The target is a DUF7351 domain-containing protein from Halobacteria archaeon AArc-m2/3/4.

Target sequence: MANRRTLWYCEAITWDVCPHCAGHFDEATIDTVSVSDYPWFAAIGCESSTLVTFGLRCQRCGVSFRMPAFYYVLTRPPTIAFFHDHDIDYRSLELEYGSYSWTWETIPREDGVPVRLVIDDELLEIELDRTLETRSYRRTARE

Starting minibinder: MSLEEIVKKYKNDADKLYEELSKYAEERGLSDIFMKFVELIVEVAPKNSESDLVDVLEDLEKGDIDLFKVIGILLKR

A model of the two together, with the target as the first chain:
């Protein structure tokens, strides 16, 4: 319940909509943190040792948000199609401890944010540029 | 009362915690975003430490929403 509202806030942000005032965000800042500071990320499928974060300030109301790059990727069209092809509706996801049928990792880079998602035996590699637009993506079979 | 004093006294009573944080926000003219997140936090406050709760609330007071910290609080068992 409470978890679902937080996901909805994240989703609005990924569409460049402030969940407080519906304004737009300034250019994102990109930072990294250690997963060891947030061990609960492993419980939701994270397989990296570092997390990439986006800092986004609303131009209209000045409220700022800091969110995991992984959540931003969830609403990108290649990711939505990837989930759909594996019979997953990303809108029905909730944050809970437990097994997910998919895993993810991010790799910090100076000029972009690569994210890898694995579902079943398929890999989606997707990269956002520093303006948070999808630069490229690729799907491949995994062993 | 400070955020630390409010949390220390009321974290195990969601209704009182909400009420006291609402007063805190009104007295200081805080943005509506503060109470929107307080609504989420009070339901899980007993499962979380005083220091984690105060840390998130102080960020909220500034209008700086760290969704990492919020998610961590909501997932606490």

All structures here, and every verdict on whether a mutation strengthens, weakens or maintains binding, come from computation rather than measurement.

## Mutant 1

K36→R + F37→A in the binder is expected to hurt, so the starting design remains the reference. Both positions lie in helix 3, where K36 grazes the target and F37 rests against target Y9. The mutant cannot be placed reliably, though losing that aromatic contact is a plausible cost.

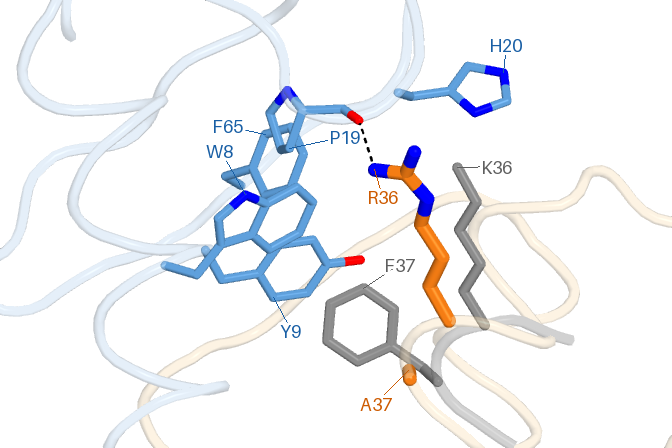
K36→R + F37→A near target Y9, P19 and H20, with old side chains gray, new ones orange and target residues blue. Only one of the repeated predictions is pictured each time, with dashes for its possible hydrogen bonds; the text follows the consensus of the predictions, so the two can differ.

## Mutant 2

With L40→W + G63→Y + I65→R, predicted affinity decreases sharply. In the reference, L40 contacts target A2 and R5, while G63 and I65 form backbone hydrogen bonds with the target strand at S64 and R66. No dependable pose emerges. Added bulk, or a charge where I65 meets target F65, may disrupt this fit.

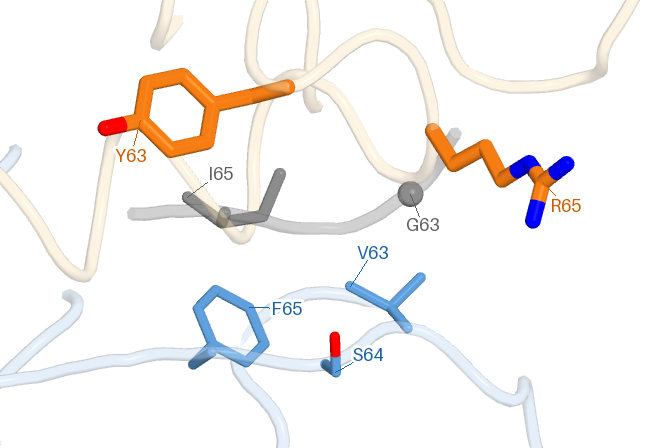
G63→Y + I65→R overlaid on the reference pose, beside target V63, S64 and F65.

## Mutant 3

L40→D + D64→E + L67→M is expected to help and becomes the reference. D40 keeps the contact with target A2 and adds a salt bridge to R5 and hydrogen bonds to T6. Binder E64 and M67 behave much like their predecessors. The new polar bonds may explain the gain, but no mutant isolates them.

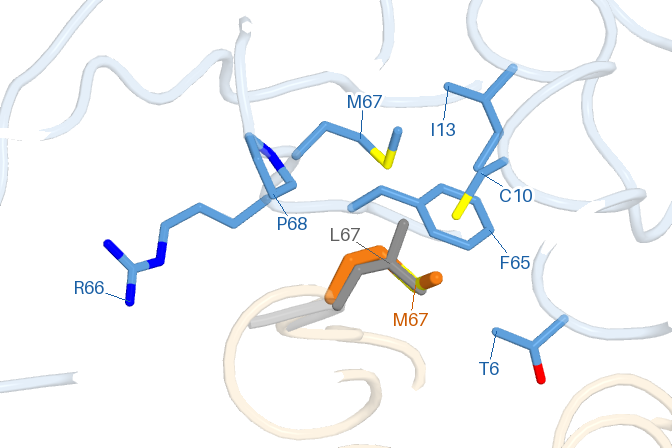
L67→M among target F65, R66 and M67.

## Mutant 4

Predicted affinity decreases with K36→H + K69→Y. Histidine trades the lysine's contacts with target Y9 and P19 for a backbone hydrogen bond to R5, and Y69 only brushes target Y38 and W40. Binder D40 also loses its hydrogen bonds to target T6, so the exchange may simply give up more than it adds.

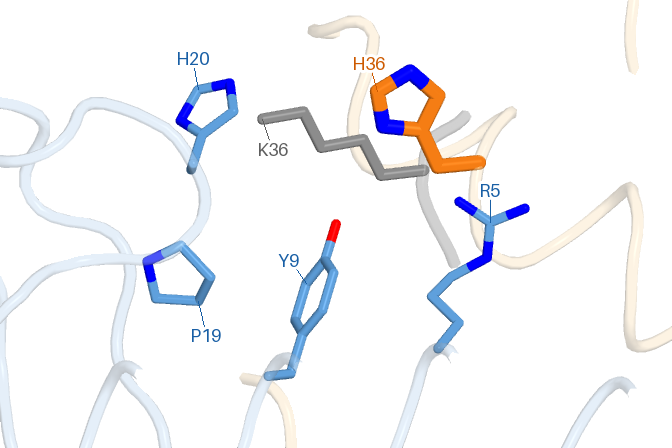
K36→H near target R5, Y9, P19 and H20.

## Mutant 5

D40→A + F68→V increases predicted affinity, and both mutations are carried forward. A40 retains only target A2, so the aspartate's polar bonds are dispensable here. In helix 5, V68 keeps the phenylalanine's contacts with target Y38, L51 and P68, loses V33, T53 and M67, and gains F41, R66 and a backbone hydrogen bond to W40. Binder I71 and L75 reach target F41 and I44 respectively, suggesting that the smaller side chain lets the helix settle closer.

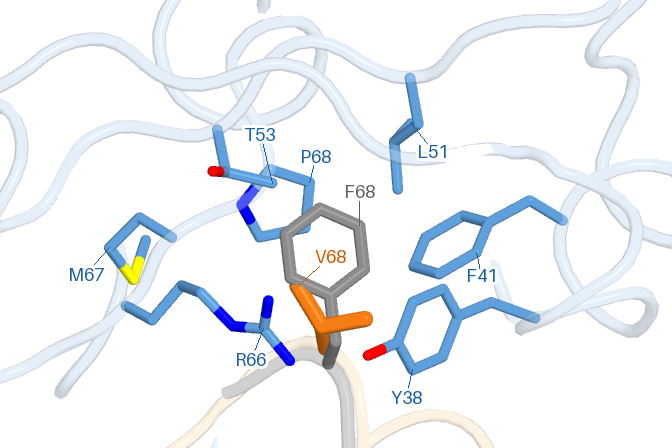
F68→V among target Y38, F41, L51 and P68.

## Mutant 6

G63→N + D66→V + L75→E is expected to hurt badly. N63 preserves the backbone bond to target S64, but V66 cannot form the salt bridge to target R66. E75 turns toward target N3, leaving the leucine's partners I44, E96 and Y97. A carboxylate is probably a poor substitute on this partly hydrophobic patch.

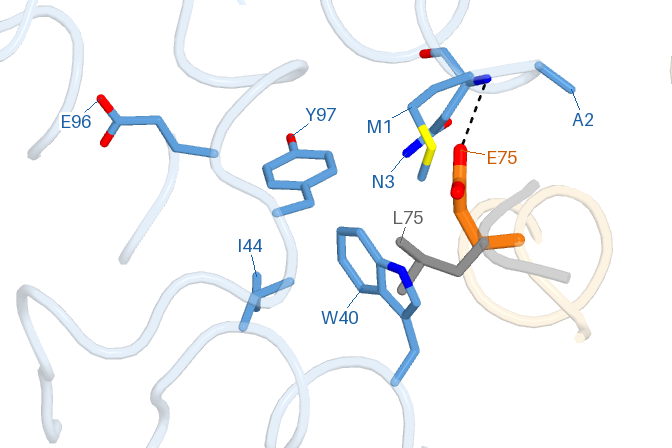
L75→E near target N3, W40, I44 and Y97.

## Mutant 7

A large decrease in predicted affinity follows D66→L + V68→L + V70→S. The mutations remove the charge facing target R66, enlarge the side chain beside target Y38 and F41, and put a polar group near target T6. The resulting pose is too uncertain to separate these effects.

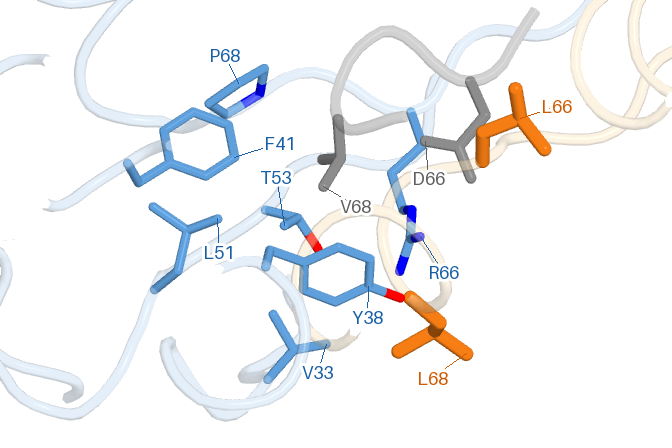
D66→L + V68→L superimposed on the reference pose, with target Y38, F41 and R66.

## Mutant 8

D66→E + V68→L leaves predicted affinity essentially unchanged, and the reference stays. E66 keeps its charge but loses the salt bridge to target R66. L68 retains most of the valine's contacts and swaps target L51 for T53 and M67. Leucine therefore appears tolerable, and the bridge is not indispensable in this combination.

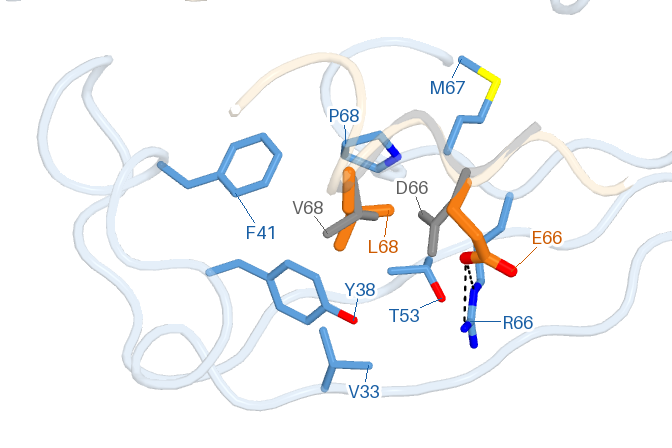
D66→E + V68→L beside target Y38, F41, T53 and R66.

## Mutant 9

For E39→N + D66→Y + L75→I, predicted affinity decreases steeply. Both acids that pair with target arginines, E39 with R5 and D66 with R66, become neutral, and the side chain facing target I44 changes shape. No trustworthy pose is found, but losing both charge pairs could be responsible.

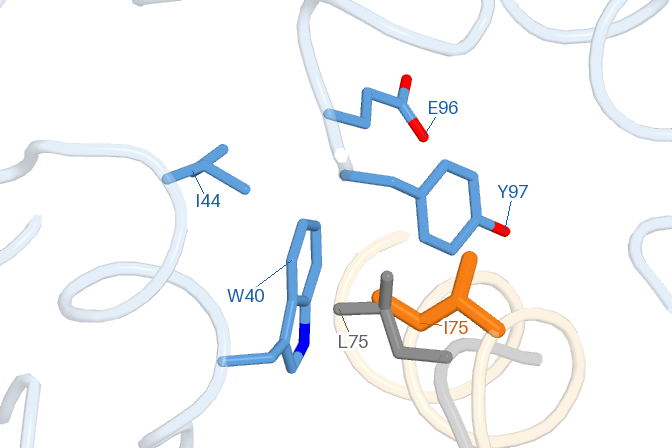
L75→I near target W40, I44, E96 and Y97.

## Mutant 10

D66→S + I71→A is expected to hurt considerably. S66 hardly reaches target R66. A71 gives up the isoleucine's contacts with target F41 and P68 and only skims W40 and L95, probably leaving this hydrophobic surface underfilled.

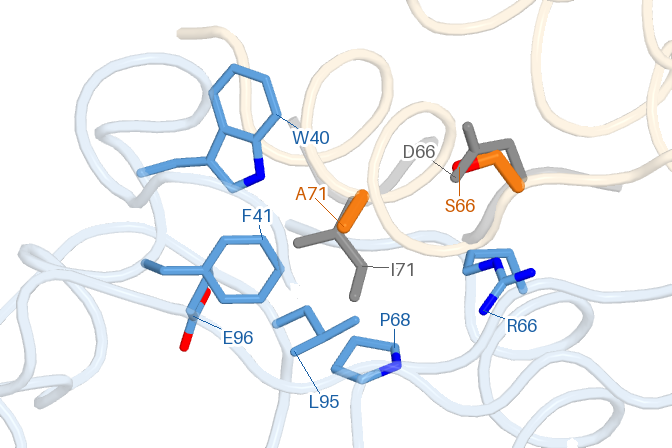
D66→S + I71→A near target W40, F41, R66 and P68.

## Mutant 11

Predicted affinity decreases greatly with F37→I + D66→E + V68→F. I37 still meets target Y9, and this time E66 holds the salt bridge to target R66. F68 lacks the valine's backbone bond to target W40, while binder I71 loses target F41. This reverses some gains of mutant 5 and hints that the ring is too bulky, although the other mutations may contribute.

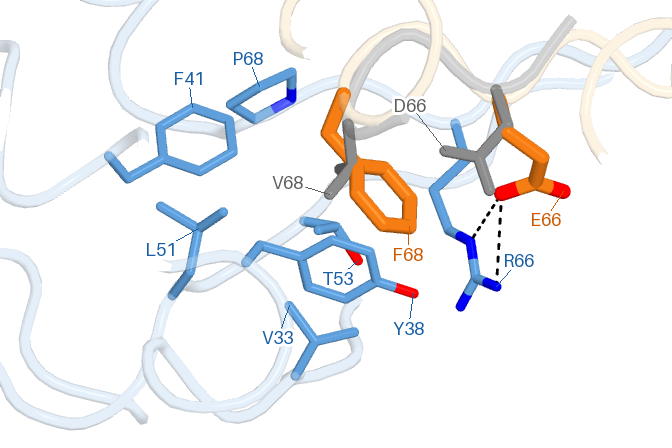
D66→E + V68→F beside target Y38, F41, T53 and R66.

## Mutant 12

K36→R + V68→K + V70→T is expected to hurt substantially. In the reference, K36 leans on target Y9 and V70 is peripheral. The mutant has no convincing pose. A likely problem is the positive charge introduced at 68, among the target's aromatic rings and next to its R66.

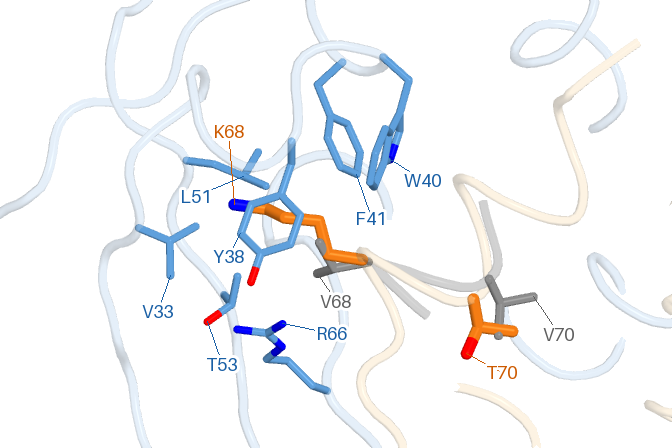
V68→K + V70→T laid onto the reference pose, with target Y38, W40, F41 and R66.

## Mutant 13

E39→R + E43→D + V68→A brings a large decrease in predicted affinity. Reversing the charge at 39 removes the salt bridge to target R5, while position 43 stays marginal. A68 loses target L51 and R66, and binder I71 loses target F41 and P68. Both the charge reversal and the thinner packing could matter.

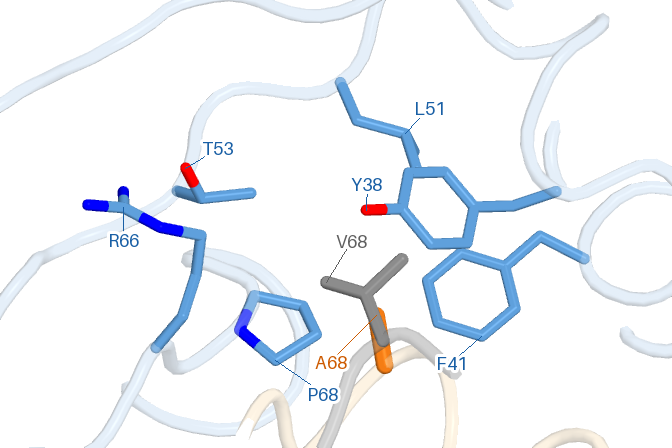
V68→A among target Y38, F41, L51 and P68.

## Mutant 14

Predicted affinity increases with P46→D + N48→H + M67→L, which becomes the reference. Positions 46 and 48 make no lasting target contact before or after. L67 keeps the backbone bond to target R66 and the contact with target M67, but drops the methionine's contacts with T6 and C10. The contacts do not explain the gain; replacing a proline in helix 3 might benefit the binder's own fold.

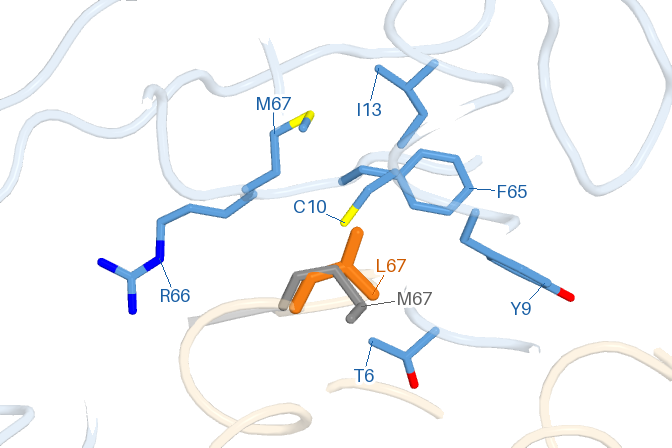
M67→L near target T6, C10, R66 and M67.

## Mutant 15

D66→N + V68→F is expected to hurt markedly. Asparagine resembles aspartate in shape but lacks its charge, and the salt bridge to target R66 disappears. F68 exchanges target M67 for T53 and keeps the backbone bond to W40, so losing that bond cannot be a general explanation for phenylalanine mutants faring poorly.

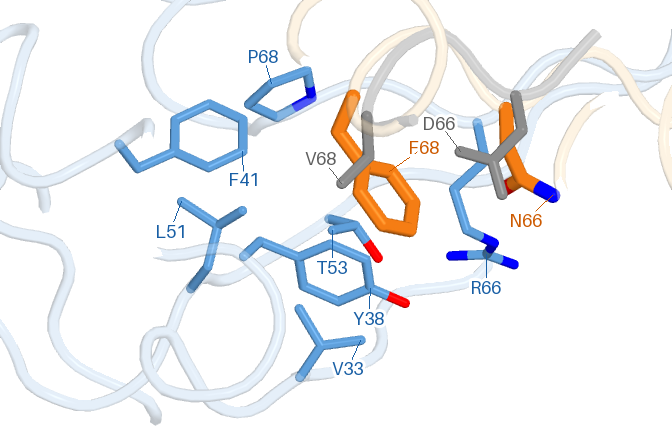
D66→N + V68→F beside target Y38, F41, T53 and R66.

## Mutant 16

Under E64→D + K69→R + L74→I, predicted affinity decreases sharply. Position 64 remains marginal. R69 adds a contact with target Y38 and, like the lysine, sits near the positive target R66. I74 keeps target N3 and adds T6. Binder I33 and K36 lose target Y9 and R5 respectively, but these modest shifts do not account for so large an effect.

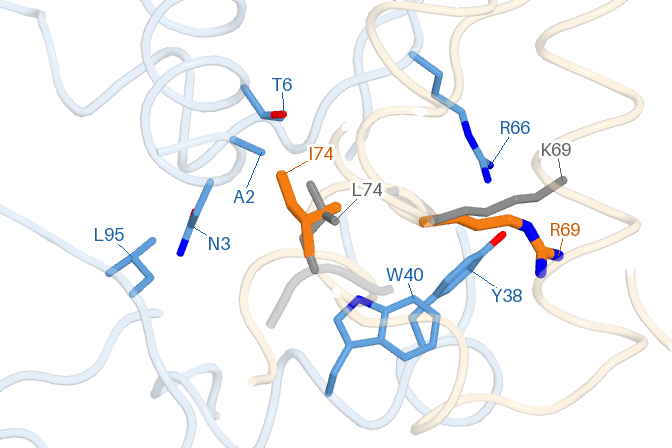
K69→R + L74→I near target N3, T6, Y38 and R66.

## Mutant 17

I65→M + L67→F is expected to hurt a great deal. M65 preserves the strand pairing but loses target V63. F67 touches more of the target than leucine does, adding T6, Y9, C10, F65 and R66, while binder V68 loses target M67. The ring may be crowding the space between the target's helix and strand.

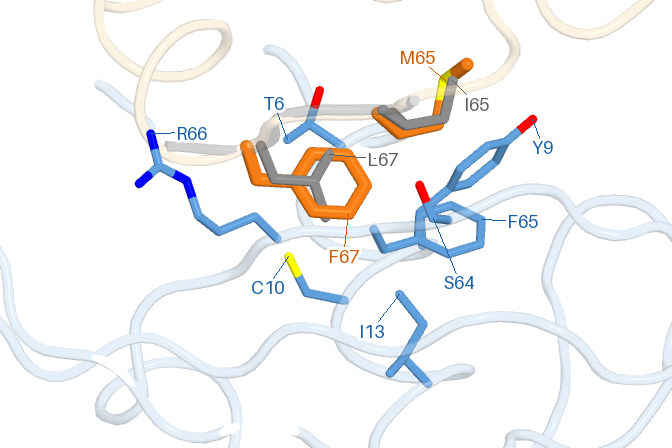
I65→M + L67→F among target T6, Y9, C10 and F65.

## Mutant 18

With L67→Y + V70→Q + L75→F, predicted affinity decreases strongly. Y67 reaches target T6 and Y9, Q70 loses the valine's faint contact with T6, and F75 keeps target I44 and L95 but not E96. As in mutant 17, a ring at 67 accompanies a loss, though never as the only mutation.

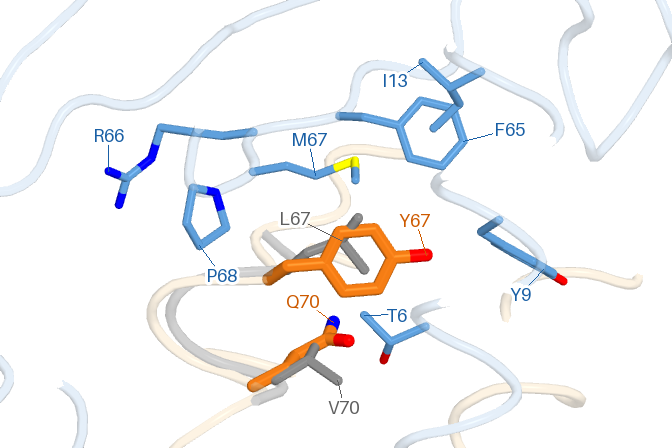
L67→Y + V70→Q near target T6, Y9 and M67.

## What the predictions favor

Mutant 14 is the best design, with predicted affinity far above the start and a confidently modelled interface. Its net mutations are L40→A + P46→D + N48→H + D64→E + F68→V.

Final sequence: MSLEEIVKKYKNDADKLYEELSKYAEERGLSDIFMKFVEAIVEVADKHSESDLVDVLEDLEKGEIDLVKVIGILLKR

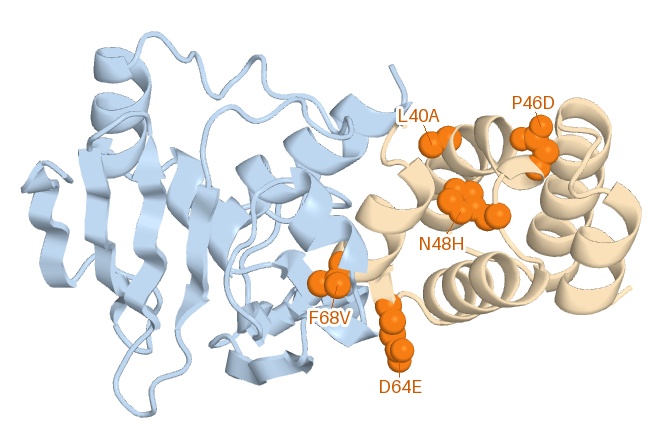
The final complex, with the target pale blue, the binder pale orange and side chains that differ from the start as orange spheres.

The predictions favor a binder whose G63, I65 and L67 pair through the backbone with the target strand at S64 and R66, followed by aliphatic side chains on the neighboring hydrophobic surface. That means isoleucine at 65, leucine or methionine at 67, valine or possibly leucine at 68 against target Y38, F41 and P68, isoleucine at 71 against target F41 and L95, and leucine at 75 against target I44 and L95.

In helix 3, the favored arrangement has I33 and F37 against target Y9 and a small alanine at 40 beside target A2. Acids at 39 and 66 complement target R5 and R66. Every mutant without an acid at 66 is predicted to be much weaker, although the salt bridge itself is not always required.

The predictions argue against rings at 67 or 68, alanine at 68 or 71, charges at 65, 68 or 75, and loss of either acid. Each of these appears only alongside other mutations, so the individual preferences remain inferences. Extra contacts alone are no guide to higher predicted affinity.